# Reading the interface of a minibinder for YjjV

The surface this binder covers on YjjV, a putative deoxyribonuclease from Bacillota, includes a strand with backbone available for pairing, nonpolar patches on nearby helices, and loops bearing aromatic and acidic side chains. The binder is a 70-residue miniprotein with two helices and two strands.

Target sequence: MHCHVDLMKSMEEFSKAALEKRINLLTMTTTPKAYEVEKKKLTGFTNVQVALGLHPQLVFDRIHELALVEKYIHSTRFVGEIGLDFNKQFYHSKERQIDVFSQIIGWCQRSPMKIISIHSVRSDKSVLDILEKYDCTKHNNCILHWYSGTLKQLDRAIELGCFFSVNEYMLNSPNGRSIIQKVPVDRLLLESDAPFISDIKTVEKLKRSLTHCLNELNLIKGNEVSRLIFETSRRLLEIYL

Starting binder: MPRRLTIAERAKEFGRLSPEERRRFLNAVLEAAADDYGDGSFIVLRVEPNPDSDDDDDIAFISVEVFPNS

Here is the predicted structure of the unmutated complex.
């Protein structure tokens, strides 16, 4: 089977360029095979960490890779993307997703001090039930990526001590703004979907989008929130790097 | 308001970029981090298998986060 050489070369080139500029990288995988490949290829770069993931949207097709998660989970501090997606397209695999997510969270309980990025779509209660069952948030930093659940389950997630990574799409919806309003500032993180076009206008679009998101967050949460968000992100990543 | 794309759909859009376009995208991200956030900043990349490839080792990027240091 032929490997796509250009993509792999770009990752190594990017890692080298980031190291030369003193920039740290965290690559968050969606499959255990991608973790295994990336870890082997990038092991020589001191500025690079790889997160171990098995995304719920891929569980039906990739559940056989769960053995790779078990193999590597105790040697990485970064876990993600994992979680549950009960949207109609992925609902057929609900029970497999729950089984996989529960096993991974159980392993994190036995090997704590992790940063865990969690995908949840139409599954807020089920995610929190499993996190609570294993006391996961007491021994790990659990990040709910792009939370889209109810405000009732949001209150529960806040009480459990979850972090929330929010994006520009949440700022563009009334429900997303309501979620952002309720999240404590010290639990708030920023994420961004970067454009896929790599020209000068793409760079300007990325910078404008990030600036817009930070300005809107300052309006919703108060001045200084952008600095506090970045301090939170830095502390989480530095503690585990 | 656009619907939330699946990770496979996002990876497919990235996979349609030429090698040169991918390098320009990654360079733009790195330049933004270096110029606006400085030394010790973090870039977080979310990756998955390329859906247009039968090679599990062929991966694509689906999102990027940038964090300043200090």
């Amino acid at each position: 089977m032929h490997c796509h050489v250009d993509l792999m070369k770009s990752m190594e080139e990017f890692s080298k360029a980031a190291l030369e500029k003193r920039i740290n990288l965290l690559t968050m995988t969606t499959t255990p095979k991608a973790y295994e490949v990336e870890k082997k290829k990038l092991t020589g770069f001191t500025n690079v960490q790889v997160a171990l993931g098995l995304h719920p949207q891929l569980v039906f097709d990739r559940i056989h890779e769960l053995a790779l998660v078990e193999k590597y989970i105790h040697s990485t501090r970064f876990v993600g993307e994992i979680g549950l997606d009960f949207n109609k397209q992925f609902y057929h695999s609900k029970e497999r997703q729950i089984d996989v997510f529960s096993q991974i969270i159980g392993w994190c309980q036995r090997s704590p001090m992790k940063i865990i990025s969690i995908h949840s779509v139409r599954s807020d209660k089920s995610v929190l039930d499993i996190l609570e069952k294993y006391d996961c948030t007491k021994h790990n930093n659990c990040i709910l990526h792009w939370y889209s659940g109810t405000l009732k389950q949001l209150d529960r997630a806040i009480e459990l001590g979850c972090f929330f990574s929010v994006n520009e799409y949440m700022l563009n919806s009334p429900n997303g703004r309501s979620i952002i309003q309720k999240v404590p500032v010290d639990r708030l993180l920023l994420e961004s979907d970067a454009p896929f076009i790599s020209d000068i206008k793409t760079v300007e679009k990325l910078k404008r989008s990030l600036t817009h998101c930070l300005n809107e967050l300052n309006l919703i949460k108060g001045n200084e929130v952008s600095r506090l968000i970045f301090e939170t992100s830095r502390r989480l990543l530095e503690i585990y790097l | 308001m656009p619907r939330r794309l699946t990770i496979a759909e996002r990876a497919k859009e990235f996979g349609r970029l030429s090698p040169e376009e991918r390098r320009r995208f990654l360079n733009a991200v790195l330049e933004a981090a270096a110029d606006d956030y400085g030394d010790g900043s973090f870039i977080v990349l979310r990756v998955e298998p390329n859906p247009d490839s039968d090679d599990d080792d062929d991966i694509a990027f689906i999102s990027v986060e940038v964090f300043p240091n200090s």

All structures and binding effects described here are computed, not measured. Each mutant is made from, and compared with, the best design so far, called the incumbent.

## F14→Y

Q: What does adding a hydroxyl to binder F14, in the first helix, do?

A: Predicted binding is unchanged. Either ring rests against target F196, so the hydroxyl seems to add little to this aromatic contact. The starting design remains the incumbent.

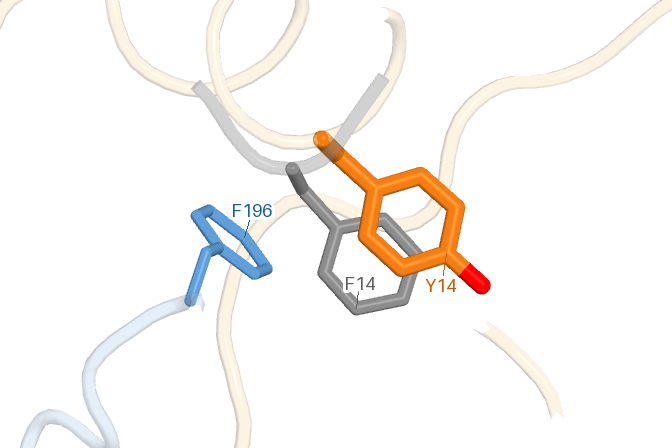
Binder F14→Y beside target F196, with the old side chain gray, the new one orange and the target blue. Only one of the repeated predictions is pictured each time, with dashes for its possible hydrogen bonds; some don't hold up in repeat predictions, and the text doesn't count them.

## E65→Q

Q: What follows from neutralizing E65 in the binder's second strand?

A: Predicted binding stays level. Glutamine removes a negative charge near target E191, still touches that residue, and hydrogen-bonds to the backbone of target L190. Contacts lost elsewhere, including binder F25 with target F196, may offset this. The change is not kept.

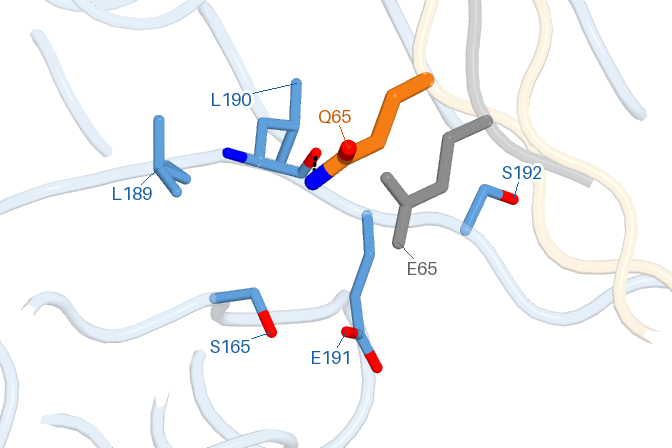
Binder E65→Q with target L190, E191 and S192.

## R22→M

Q: How does methionine fare in place of R22 in the binder's second helix?

A: It leaves predicted binding unchanged and is set aside. The arginine only grazes target L7, and methionine finds no lasting partner, suggesting that neither contributes much.

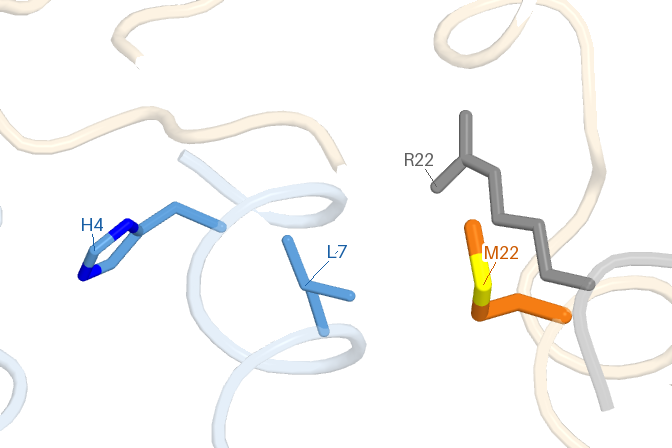
Binder R22→M with target H4 and L7.

## F25→W and D39→S

Q: What if binder F25, in the second helix, becomes tryptophan while loop residue D39 becomes serine?

A: Predicted binding is about the same, and neither change is kept. Tryptophan retains contact with target A194, P195 and F196, reaches T202, and hydrogen-bonds to the P195 backbone. Serine gives up the salt bridge to target R22. The effects may cancel, or both may be small.

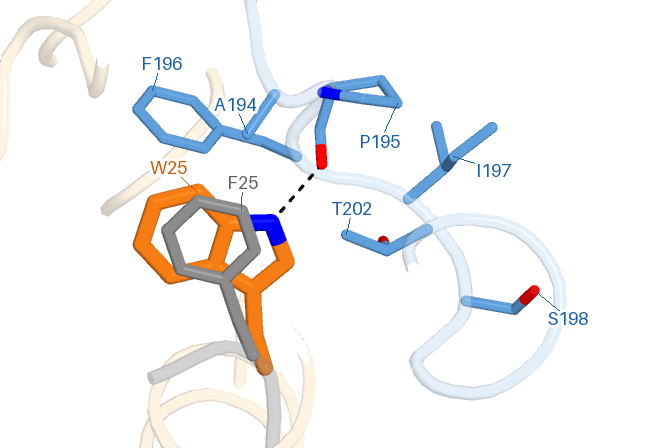
Binder F25→W with target A194, P195, F196 and T202.

## F42→N

Q: What happens when a small polar side chain replaces F42 in the binder's first strand?

A: Predicted binding holds steady, so the incumbent stays. Phenylalanine lies against target N24, L237 and L241. Asparagine loses L241 but hydrogen-bonds to N24, which may compensate for the missing ring.

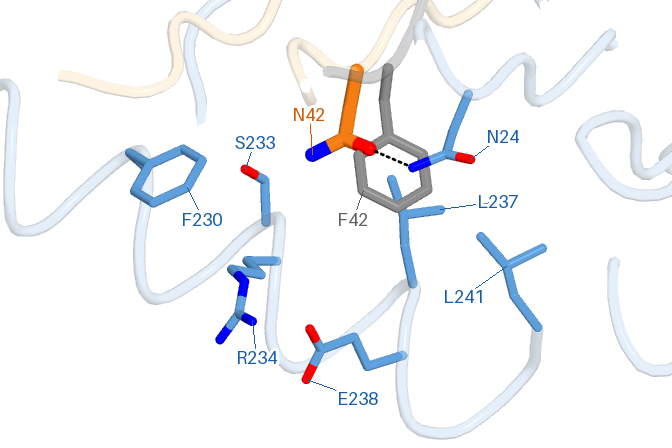
Binder F42→N with target N24, L237 and L241.

## R22→Y and D58→E

Q: How does the binder respond to tyrosine at helix position 22 and a longer acid at loop position 58?

A: Its predicted binding is unchanged. Tyrosine settles against target L7, and glutamate touches target H4 as aspartate does. Meanwhile binder F14 loses target F196, perhaps balancing the gain. Both changes are dropped.

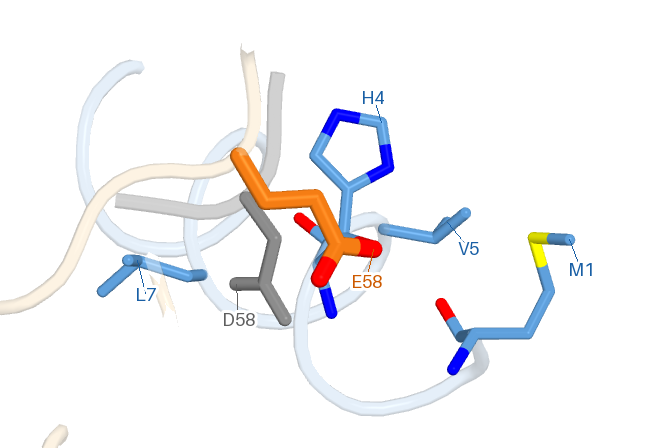
Binder D58→E with target H4 and L7.

## L17→F and D54→W

Q: What comes of putting aromatic rings at binder loop positions 17 and 54?

A: There is no appreciable shift in predicted binding, and the pair is not kept. Leucine skims target F196, whereas phenylalanine meets target I197 and S198. Binder position 54 has no stable partner either way. New contact alone need not bring a benefit.

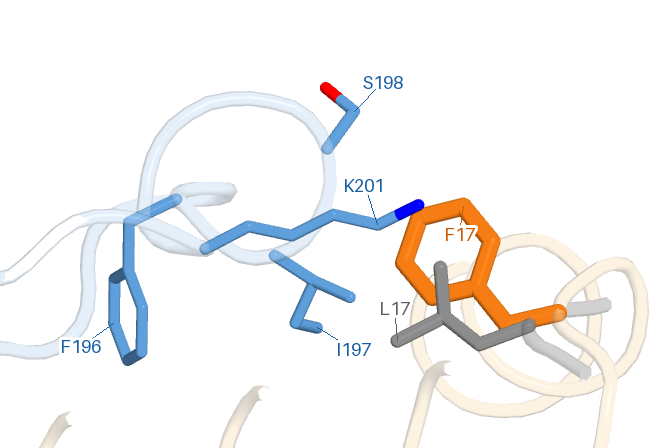
Binder L17→F with target F196, I197 and S198.

## R4→S and L30→F

Q: What if binder loop residue R4 shrinks to serine while L30, in the second helix, grows to phenylalanine?

A: Predicted binding is reduced, and the mutant is rejected. In the incumbent, R4 lies against target W146 and hydrogen-bonds to its backbone, while L30 nestles among target F14, A17, A18, K21 and I23. The mutant cannot be placed reliably on the target, so its contacts are unknown. A lost anchor or a crowded patch could be responsible.

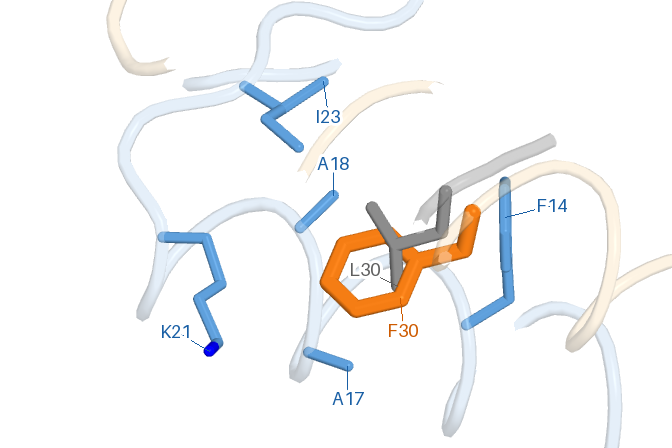
Binder L30→F with target F14, A17, A18, K21 and I23.

## R46→T

Q: How does threonine compare with R46 in the binder's first strand?

A: The two are comparable in predicted binding, and arginine stays. Threonine preserves contact with target M28 but loses the salt bridge to target E81. That bridge appears dispensable here, although threonine's preference for strands could mask a cost.

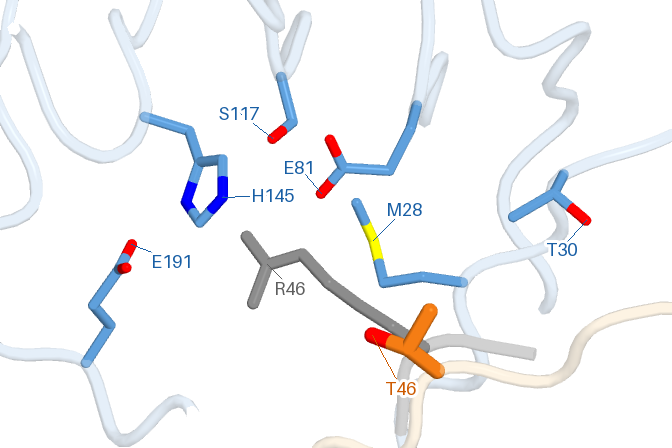
Binder R46→T with target M28 and E81.

## E21→Y and P49→I

Q: What results from tyrosine at position 21 in the binder's second helix, with isoleucine at 49 in its first strand?

A: Predicted binding is unchanged, so neither is adopted. Position 21 only brushes the target in either form. Isoleucine exchanges proline's contacts with target T31 and R62 for target A34, apparently an even trade.

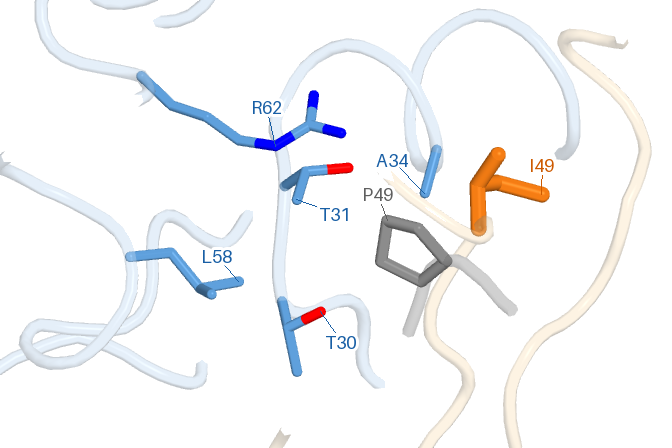
Binder P49→I with target T31, A34 and R62.

## F42→W and V66→I

Q: What is the effect of enlarging F42 in the binder's first strand and V66 in its second?

A: Predicted binding is improved, and this mutant becomes the incumbent. Tryptophan keeps target N24, L237 and L241 and extends to L25, L26 and Q49. Isoleucine just reaches target L210, where valine has no steady contact. The broader ring plausibly fills a largely nonpolar site more fully, but the changes arrive together, so neither can take sole credit.

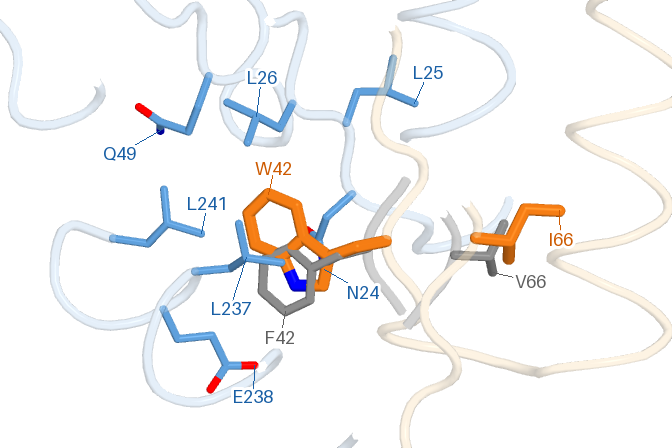
Binder F42→W and V66→I, with target N24, L25, L26, Q49, L237 and L241.

## L30→P

Q: What does proline do in place of L30 in the binder's second helix?

A: It reduces predicted binding, and leucine stays. Proline still touches target F14, A17 and A18 but no longer reaches K21 or I23. It also lacks the backbone NH that helices use for hydrogen bonding, so both poorer coverage and helix strain may contribute.

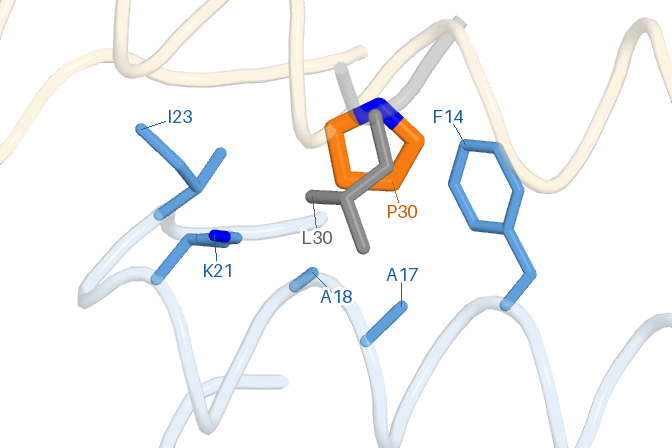
Binder L30→P with target F14, A17, A18, K21 and I23.

## F67→I

Q: How does trading the ring of F67 for isoleucine play out in the binder's second strand?

A: Predicted binding is greatly improved, making this the new incumbent. Both side chains touch target S233, so the local contacts do not explain the gain. Elsewhere, binder F25 picks up target K201 and T202, and binder W42 hydrogen-bonds to target E238, though some other contacts lapse. Isoleucine favors strands and may help the binder seat differently.

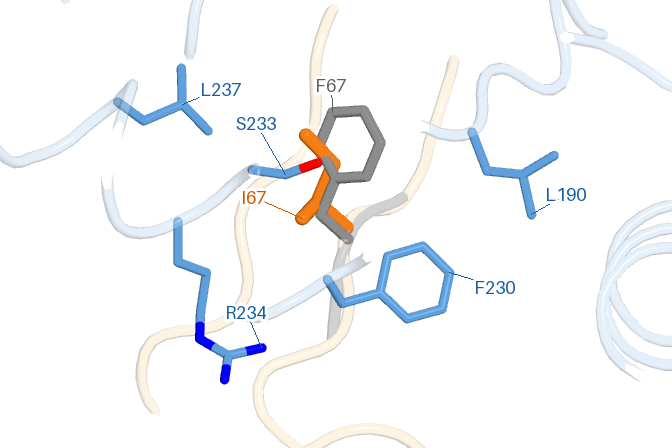
Binder F67→I with target F230, S233, R234 and L237.

## Y37→F and E65→D

Q: What if binder Y37, in the second helix, loses its hydroxyl while strand residue E65 is shortened?

A: Predicted binding remains much the same, and the incumbent stands. Phenylalanine keeps target K207 but loses L210. Aspartate forms hydrogen bonds with target S192 and the D193 backbone, while binder W42 parts from target E238. These gains and losses may balance.

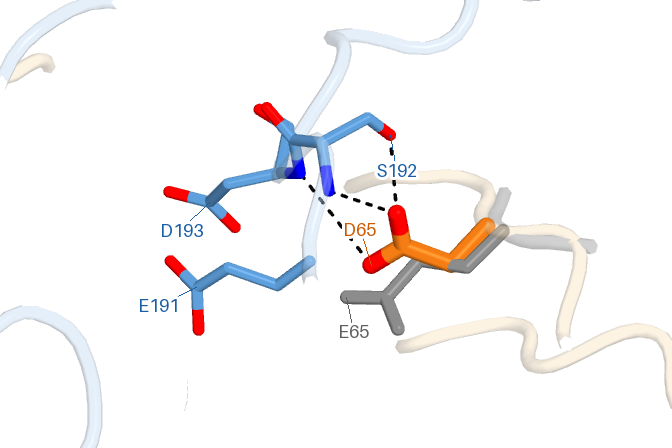
Binder E65→D with target E191, S192 and D193.

## I7→L and V47→P

Q: How does the binder fare with leucine at position 7 in its first helix and proline at 47 in its first strand?

A: The mutant has reduced predicted binding and is discarded. Leucine reproduces isoleucine's contacts with target T30, H55, Q57 and L58. Proline, however, loses valine's backbone hydrogen bonds to target M28 and T30. With no NH to donate to strand pairing, it is the likelier cause, although it is not tested alone.

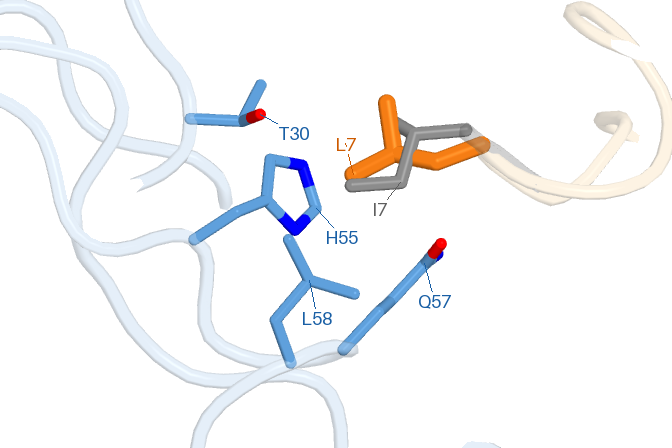
Binder I7→L with target T30, H55, Q57 and L58.

## D39→L and D58→L

Q: What happens when leucines replace the binder's loop aspartates D39 and D58?

A: Predicted binding is reduced, so both aspartates stay. L39 forfeits the salt bridge to target R22, while L58 gains contact with target L7. The earlier mutant carrying D39→S loses that bridge without a net penalty, so charge pairing may be only part of the story. Nonpolar side chains may also suit these loops poorly.

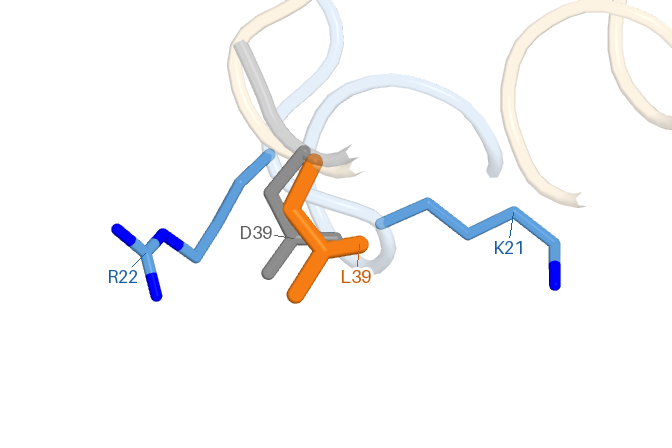
Binder D39→L with target K21 and R22.

## R4→W and D39→W

Q: What does tryptophan do at binder loop positions 4 and 39?

A: Together the changes reduce predicted binding and are not kept. W4 still lies against target V121 and W146 but lacks arginine's hydrogen bonds to H119 and the W146 backbone. W39 touches target R22 without a salt bridge. Bulk seems a poor substitute for these polar interactions, though the blame cannot be divided.

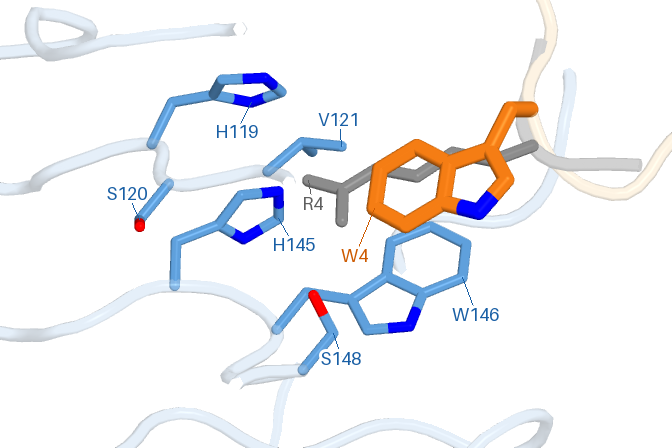
Binder R4→W with target H119, V121 and W146.

## E48→A

Q: What follows from trimming E48 to alanine in the binder's first strand?

A: The change improves predicted binding and is carried forward. Glutamate rests against target T30, which alanine scarcely reaches. Elsewhere, binder I7 gains side-chain contact with target Q57 and binder R10 hydrogen-bonds to the target D193 backbone, while binder R4 loses its bond to target H119. Removing a charge with no evident partner may ease the fit, but the contacts do not settle the cause.

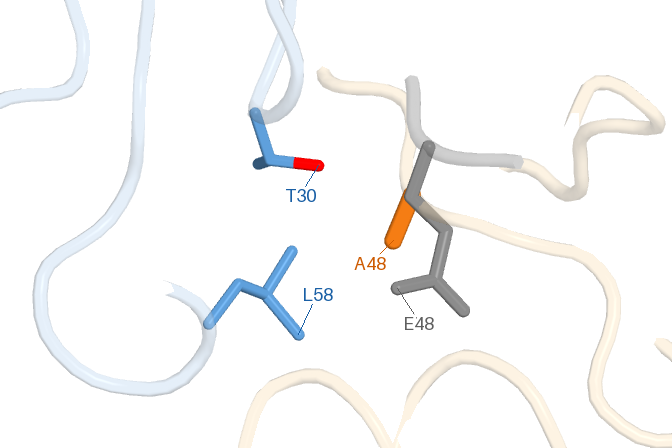
Binder E48→A with target T30 and L58.

## The resulting design

The best design carries F42→W, E48→A, V66→I and F67→I, and its predicted binding is greatly improved over the start.

Final binder: MPRRLTIAERAKEFGRLSPEERRRFLNAVLEAAADDYGDGSWIVLRVAPNPDSDDDDDIAFISVEIIPNS

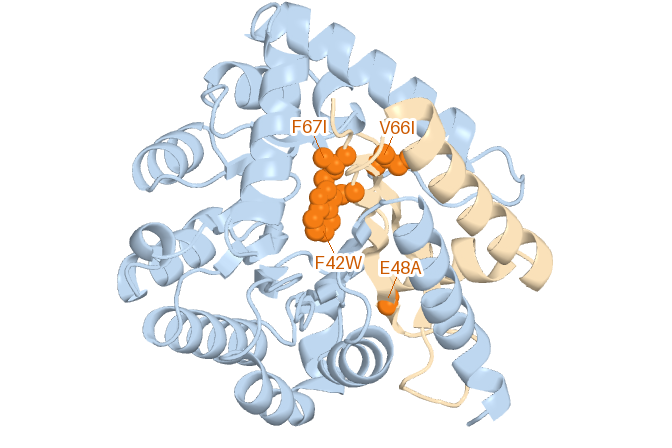
The whole final complex, with the target pale blue, the binder pale orange and the side chains that differ from the start as orange spheres.

## What this target wants from a binder

The predictions favor an interface built on backbone pairing, with binder G40, S41, I43, L45 and V47 running along the target from R22 to T30. Nonpolar side chains flank this pairing: binder L30 fits the patch around target F14 and I23, binder I7 meets target H55 and L58, and aromatic rings at binder positions 14 and 25 cover target F196.

In the binder's strands, the predictions favor tryptophan at 42 together with isoleucine at 66, a small neutral alanine at 48, and especially isoleucine at 67. They also support keeping binder R4 for hydrogen bonding near target W146 and a small polar residue at binder position 39 near target R22, though that evidence comes from paired changes.

The changes to avoid are proline at binder position 30 and, less certainly, proline at 47, a large ring at 30, and bulky nonpolar replacements at 4 and 39. Extra contacts or hydrogen bonds, as seen at binder positions 17, 22, 25 and 65, are no guarantee of improved predicted binding.